The target is plant intracellular Ras-group-related LRR protein 7 from Poaceae, possibly just one domain of it.

Target sequence: MGCCSSRSSDSPASRVTRWRSTGIVALRDARLKEVPNEVLQVGNSLRTLDLTNNKLVEIPQEIGTLANMQRLVYVFFHVQP

Starting nanobody, numbered sequentially like the target: QVQLVQSGGGLVQAGGSLRLSCAASVRLSSILVMGWYRQAPGKQRELVADIYFNGRTNYADSGKGRFTISRDNAKNTVYLQMNRLKPEDTAVYYCHAKLFRSLTEDAWGQGTQVTVSS

Predicted starting complex, target first:
């Protein structure tokens, strides 16, 4: 039986391809506890990473090595004293 | 556990300059954002300036044009150069850092008094 891939448009690979073309990853209000691996696969195309309103406790340090990052948003508020 | 050790500060006449330093116990590559807040008596602690891992800087309007934040990765140190100081800049200045791997825990320096006399 041949391939019946009716779900390929929502695959992680398809998301990465779209994100690479825009340079923008917005995963707001997604109840995330960790940054999804496919975000790292965007690589140096990533310019804006918006993780507003999630449950993150960390961001992979690999994000800090991405040369074209212009904006990283992970919370709405400034760090409180 | 990240430790931030501040140096600099003190008493200076209006129009003078000071440079604040903040040395981190970890490589700056582990730090998402680092910078300074200040708190004057009776006021809320407010951001003065910060610098992100990618070199992007932000400045509060009160110090814009007079203050410059910079970093030295080899020394794991961030600097706040404060020029043309005004009495209104009098406050306790706190170094702050947030790490990539611990977004829920902020690190704070011990605080340093900056007093600008007229």
């Amino acid at each position: 039986m041949g391939c019946c891939s009716s779900r390929s448009s929502d695959s992680p690979a398809s998301r990465v391809t779209r994100w690479r073309s825009t340079g923008i990853v917005a995963l707001r209000d997604a109840r995330l506890k960790e940054v999804p691996n496919e975000v790292l696969q965007v690589g140096n195309s990533l310019r804006t990473l918006d993780l507003t309103n999630n449950k993150l406790v960390e961001i992979p340090q690999e994000i800090g090595t991405l040369a074209n990052m212009q904006r990283l948003v992970y919370v709405f508020f400034h760090v409180q004293p | 556990q990240v430790q931030l050790v501040q140096s600099g500060g003190g008493l200076v006449q209006a129009g003078g300059s000071l440079r604040l330093s903040c040395a981190a116990s970890v490589r700056l590559s582990s730090i998402l954002v680092m910078g300074w807040y200040r708190q004057a008596p009776g006021k809320q602690r407010e951001l003065v300036a910060d610098i992100y891992f990618n070199g992007r800087t932000n400045y509060a309007d009160s110090g814009k044009g007079r203050f410059t934040i910079s970093r030295d990765n080899a020394k794991n140190t961030v600097y706040l150069q404060m020029n043309r100081l005004k009495p209104e800049d009098t406050a306790v200045y706190y170094c702050h850092a947030k790490l990539f791997r611990s977004l829920t825990e902020d690190a704070w320096g011990q605080g340093t008094q900056v007093t600008v006399s007229s």

All structures and changes in binding described here came from prediction, not from experiment.

The first step, S29T/S102P, sent computed binding down from the starting design. The nanobody's S29 in CDR1 had only grazed target Q61, and S102 in CDR3 had brushed target V57 and E58. The variant could not be placed reliably. Proline restricts the backbone and may have distorted CDR3, though the two substitutions were not separated.

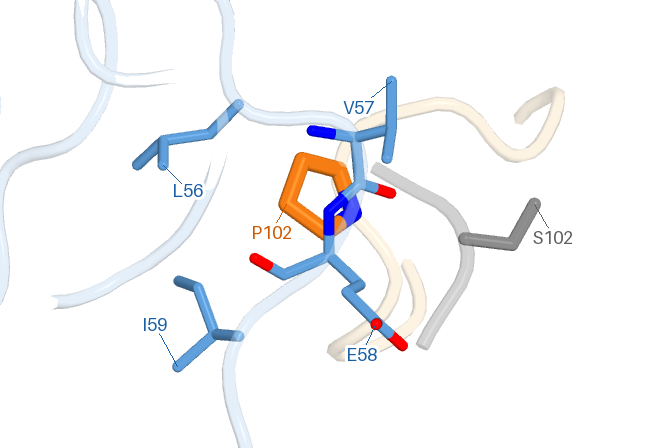
S102P, overlaid on the earlier pose, beside target V57 and E58, with the old side chain gray, the new one orange and target residues blue. Dashes in these pictures mark polar contacts in a single prediction; some don't hold up in repeat predictions, and the text doesn't count them.

N54S/F100H also underperformed in silico, leaving the binding mode uncertain. N54 in CDR2 had hydrogen-bonded to the backbone of target M69, while F100 in CDR3 had rested against target I59, Q61 and G64. Serine might fall short of that backbone, and histidine offers a smaller, more polar ring.

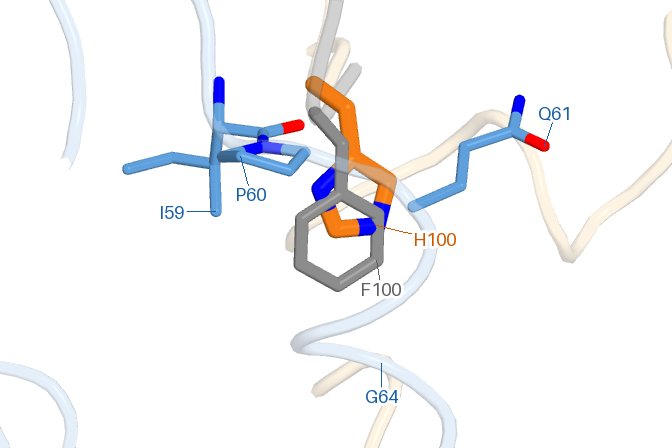
F100H with target I59, P60, Q61 and G64.

With F53Y/F100D, computed binding dropped and no dependable pose emerged. F53 in CDR2 had lain against target G64, M69 and L72, a largely nonpolar patch that may not accommodate a hydroxyl. Aspartate at 100 replaced a hydrophobic ring with a charge that would be costly to bury.

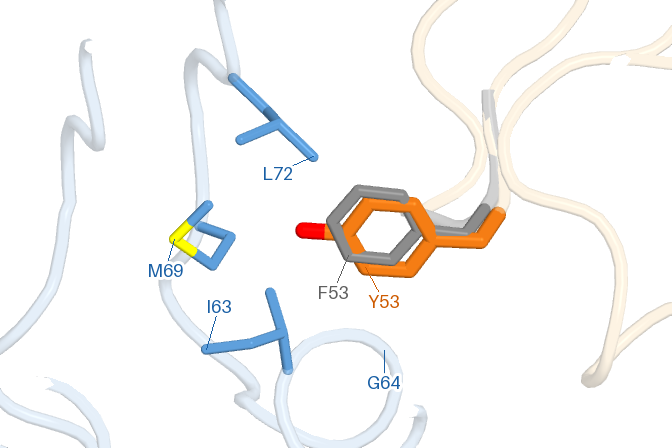
F53Y, overlaid on the earlier pose, near target G64, M69 and L72.

F53L/L103I underperformed the starting design in silico. L103 in CDR3 had contacted target L56 through I59 and Y74, and shared a backbone hydrogen bond with V57. Both substitutions preserved hydrophobicity, so shape may have mattered, but the predicted complex was too uncertain to show how.

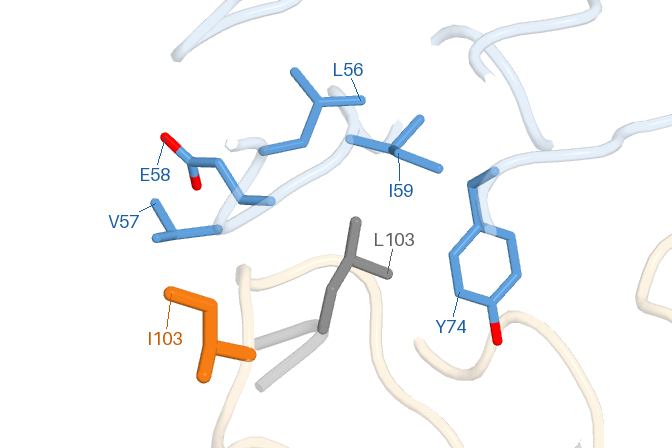
L103I, overlaid on the earlier pose, with target L56 through I59 and Y74.

Computed binding went down with F100Y/L103V too. This step added a hydroxyl to the ring beside target I59 and shortened the side chain lying along target L56 through I59. Either could have loosened the fit of CDR3, and the variant had no trustworthy pose.

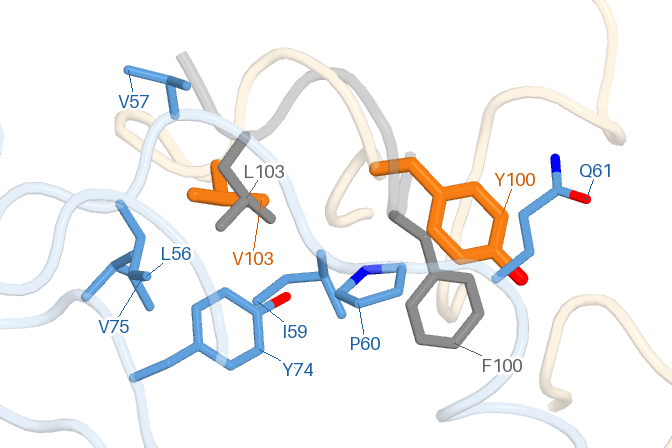
F100Y/L103V near target L56, V57, I59, Q61 and Y74.

F100W/L103I raised computed binding and became the running best. W100 kept the backbone hydrogen bond to target I59 and the old side-chain contacts, while its larger ring also reached target I63 and L72. I103 retained the backbone bond to target V57 but lost touch with Y74, and the nanobody's S30 lost a hydrogen bond to target Q61. Wider nonpolar coverage by tryptophan is a plausible explanation, although neither substitution was tested alone.

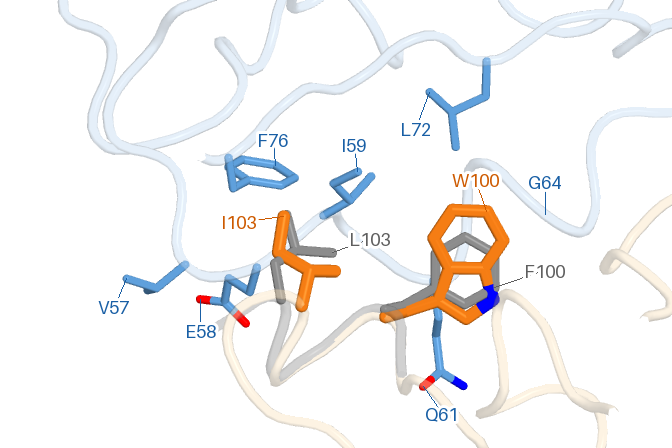
F100W/L103I among target V57, I59, Q61, G64 and L72.

L32R/F53Y underperformed the new running best by a wide margin in silico. L32 in CDR1 had sat against target L72 and Y74, next to the patch covered by F53. Bringing a charge and a hydroxyl to this hydrophobic surface probably disfavored its burial, though the variant's placement was unresolved.

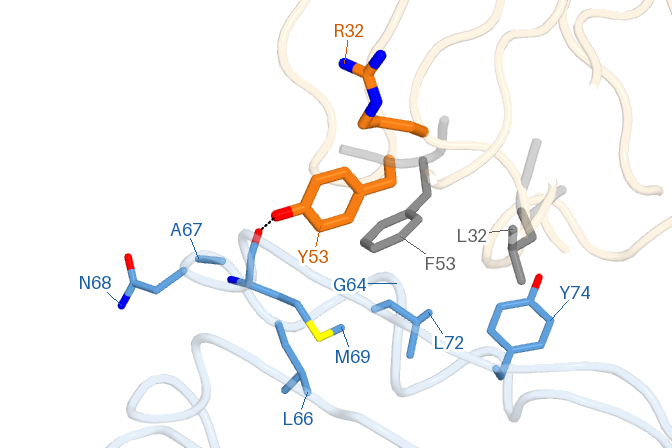
L32R/F53Y with target G64, M69, L72 and Y74.

After W100S/I103L, computed binding fell sharply and no convincing pose remained. Leucine at 103 had been compatible with the starting interface, which makes serine the likelier cause. Such a small side chain could not cover target I59, I63 and L72 as tryptophan had.

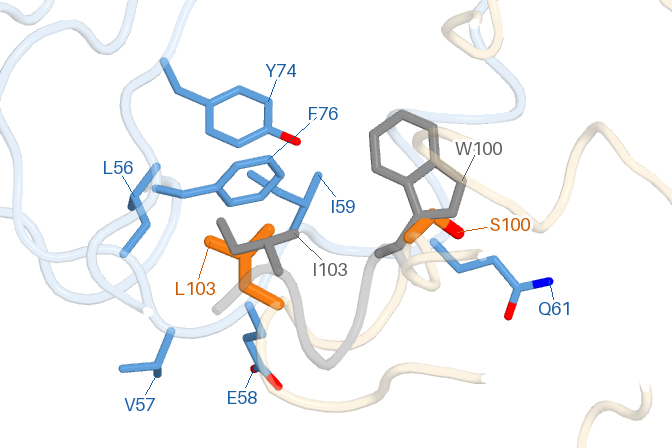
W100S/I103L near target L56, V57, I59 and Q61.

W100D/R101L likewise brought a large fall in computed binding. It exchanged the broad ring for a carboxylate and removed the salt bridge between the nanobody's R101 and target E58. CDR3 also became more negative near that glutamate, which may have contributed, but the model settled on no clear arrangement.

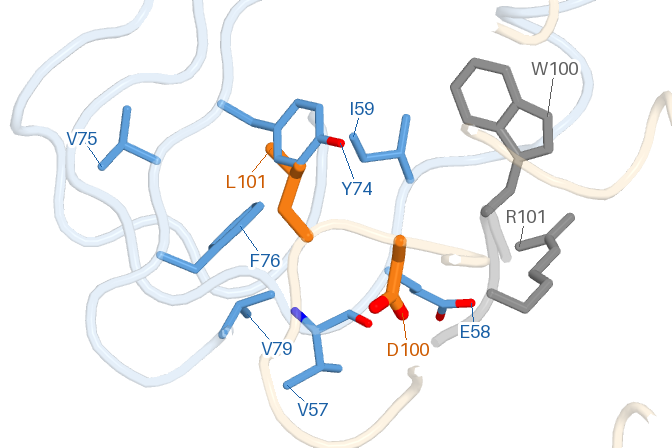
W100D/R101L, overlaid on the earlier pose, near target V57, E58 and I59.

S30A/T104R outperformed the running best in silico and replaced it. Position 30 in CDR1 only skimmed target Q61, whether serine or alanine. In CDR3, T104 had leaned on target V57, and R104 kept that contact while reaching F76 and hydrogen-bonding to the L56 backbone. Arginine's long stem and hydrogen-donating tip probably suited this mixed surface, though alanine may have contributed.

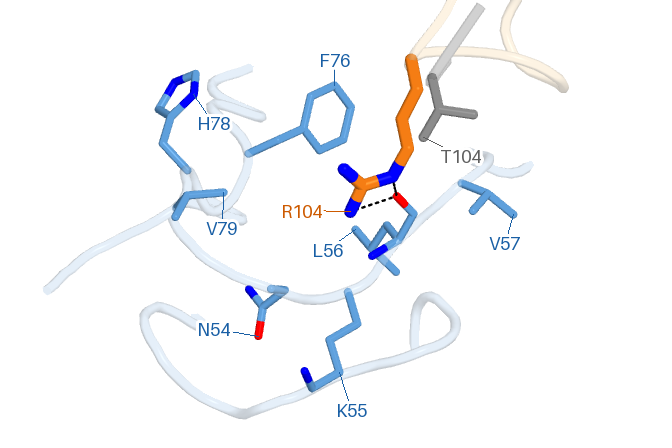
T104R with target K55, L56, V57 and F76.

Computed binding went down steeply with I103P/R104S, and the pose became unreliable. I103 had by now been touching target Y74 and F76 as well as L56 through I59. Proline lacks an amide hydrogen and could have disrupted the backbone pairing with target V57, while serine lacked arginine's reach.

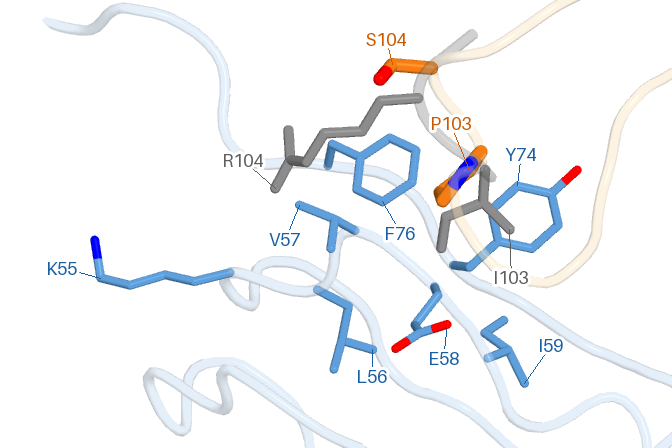
I103P/R104S, overlaid on the earlier pose, beside target L56, V57, Y74 and F76.

F53L/R104Y heavily underperformed in silico, with no credible pose. Leucine removed the flat ring from target G64 and M69, and tyrosine was unlikely to reproduce arginine's bond to the target L56 backbone. Changes to position 53 had repeatedly accompanied losses, although always alongside another substitution.

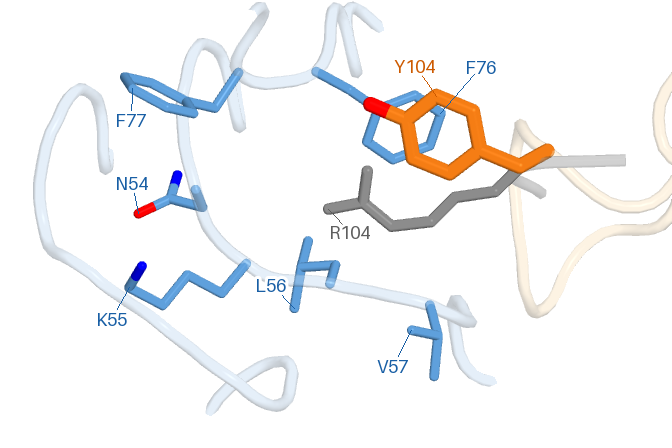
R104Y, overlaid on the earlier pose, near target L56, V57 and F76.

W100M/I103M lowered computed binding greatly and left the complex poorly defined. Methionine is hydrophobic, but it is flexible and has neither tryptophan's flat face nor isoleucine's branching. The target surface around V57 and I59 therefore seemed to need particular shapes as well as nonpolar atoms.

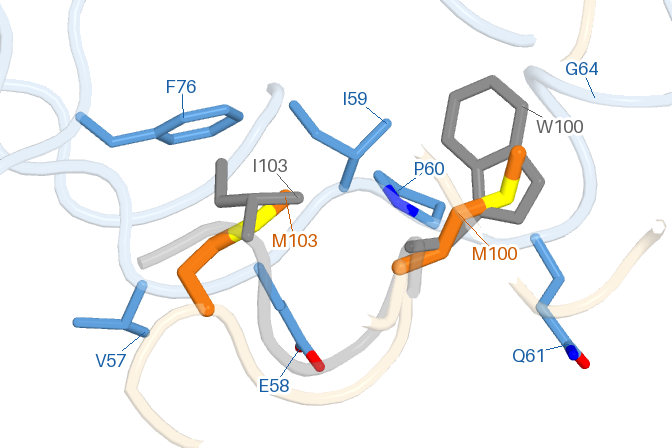
W100M/I103M with target V57, I59, Q61, G64 and F76.

With L32I/Y52E, computed binding went up, and both substitutions joined the running best. I32 stayed against target Y74 but no longer touched L72. Position 52 in CDR2 made no consistent target contact before or after, so the contacts did not explain the gain.

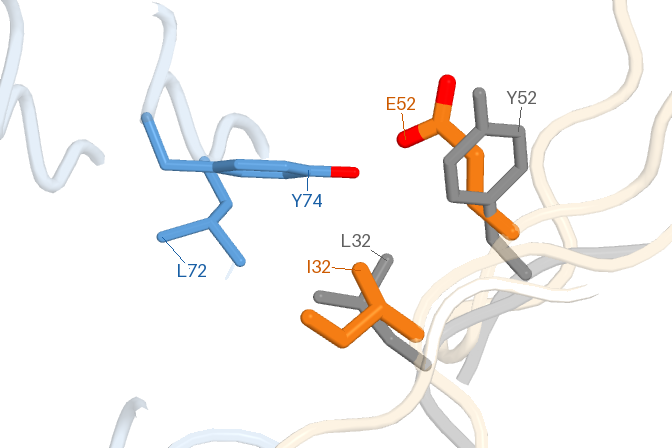
L32I/Y52E with target L72 and Y74.

I32V/R101K left computed binding about level and was not carried forward. V32 still met target Y74, though the nanobody's I103 lost contact with target L56. R101 had already been reduced to glancing contacts with target V57 and E58, and K101 was similarly peripheral, also brushing Q61. That loose role may explain why lysine was tolerated.

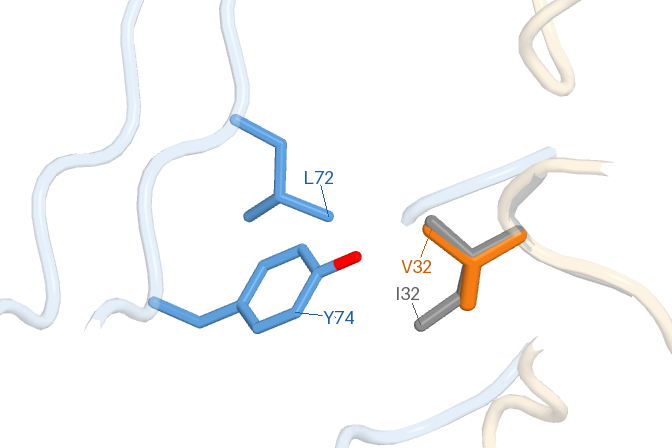
I32V beside target L72 and Y74.

N54R/I103A underperformed markedly in silico and could not be positioned with confidence. N54 had been hydrogen-bonding to the backbones of target M69 and Q70, a fit that the much longer arginine might not preserve. Alanine removed most of the side chain spanning target L56 through I59, Y74 and F76.

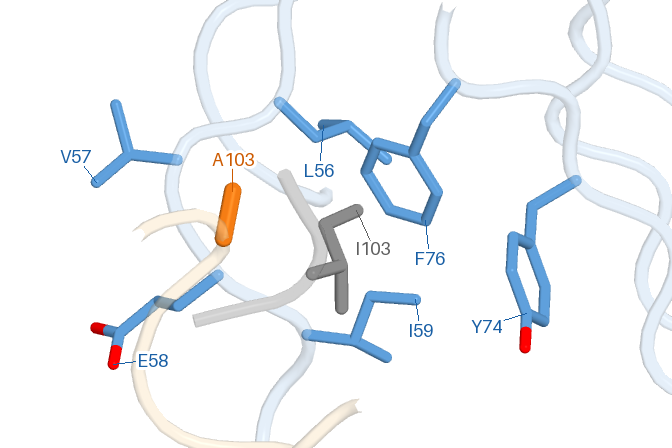
I103A with target L56 through I59, Y74 and F76.

I32L/V33G took computed binding down. L32 regained target L72 while keeping Y74, whereas neighboring position 33 lost its faint contact with Y74. Glycine may have made CDR1 too flexible, or leucine may have fitted less well despite its extra contact.

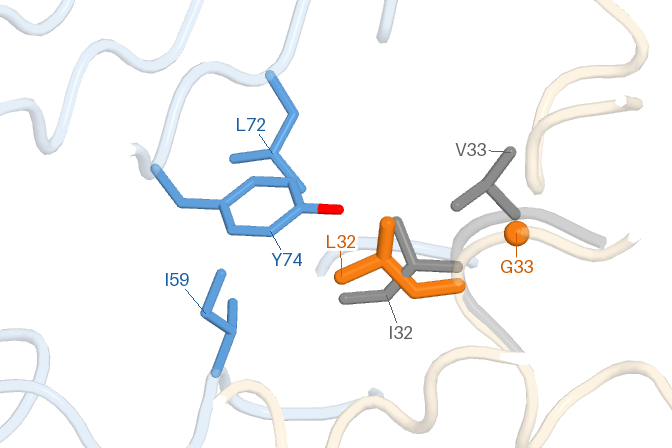
I32L/V33G near target I59, L72 and Y74.

I32L/R104K underperformed the running best in silico. L32 again reached target L72 and Y74. K104 stayed against target V57 but lost both F76 and the hydrogen bond to the L56 backbone. This suggested that positive charge alone could not replace arginine, although the return to leucine may have shared the blame.

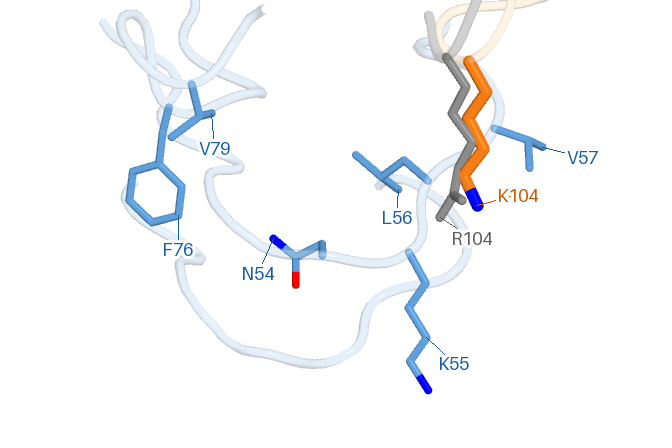
R104K with target L56, V57, F76 and V79.

For I103Y/R104Y, computed binding dropped a long way. Y103 only grazed target V57, and Y104 had no lasting contact. The interface rearranged: the nanobody's S102 took over the backbone bond to target V57, R101 met target E58, and I32 touched target F76. The bulky rings apparently could not fit the original arrangement, and the new contacts did not compensate.

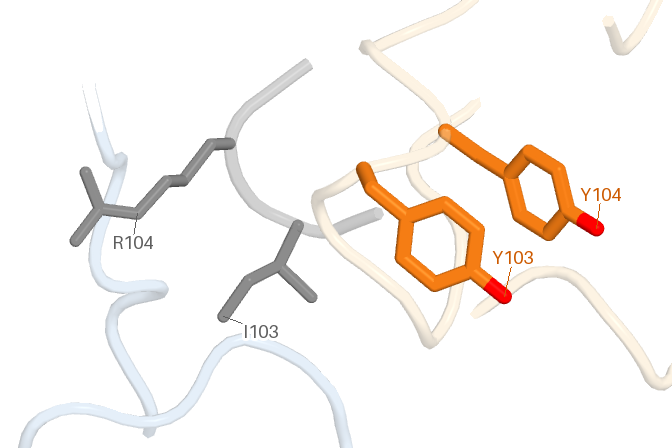
I103Y/R104Y, with the old nanobody overlaid on the new pose and no target residue near enough to be drawn.

The best design overall carried S30A/L32I/Y52E/F100W/L103I/T104R and far outperformed the starting nanobody in silico, with a confidently predicted interface.

Final sequence: QVQLVQSGGGLVQAGGSLRLSCAASVRLSAIIVMGWYRQAPGKQRELVADIEFNGRTNYADSGKGRFTISRDNAKNTVYLQMNRLKPEDTAVYYCHAKLWRSIREDAWGQGTQVTVSS

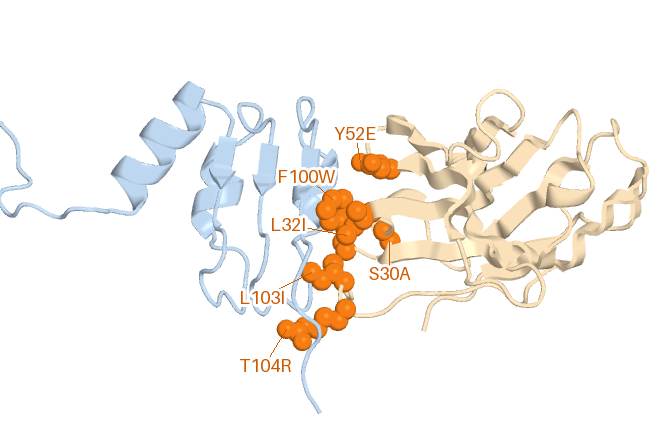
The whole final complex, with the target pale blue, the nanobody pale orange and side chains that differ from the start as orange spheres.

For this target, the predictions favor a CDR3 that pairs its backbone with target V57 and I59 and covers the surrounding nonpolar surface. Nanobody position 100 appears to want a large hydrophobic ring, with tryptophan reaching target I63 and L72. Position 103 suits a branched aliphatic residue the size of isoleucine, and 104 suits arginine, which reaches target F76 and the L56 backbone.

Around that core, the models favor keeping the nanobody's F53 against target G64, M69 and L72, and its N54 bonded to the target backbone at M69 and Q70. Isoleucine or valine fits at 32, resting on target Y74 along with the nanobody's K98, and position 101 seems to accept arginine or lysine.

The predictions argue against small, polar or charged residues at 100, proline at 102 or 103, and a charge at 32. They also discourage shrinking 103, putting tyrosine at 103 or 104, and replacing F53. Because substitutions were made in pairs, each of these preferences remains an inference.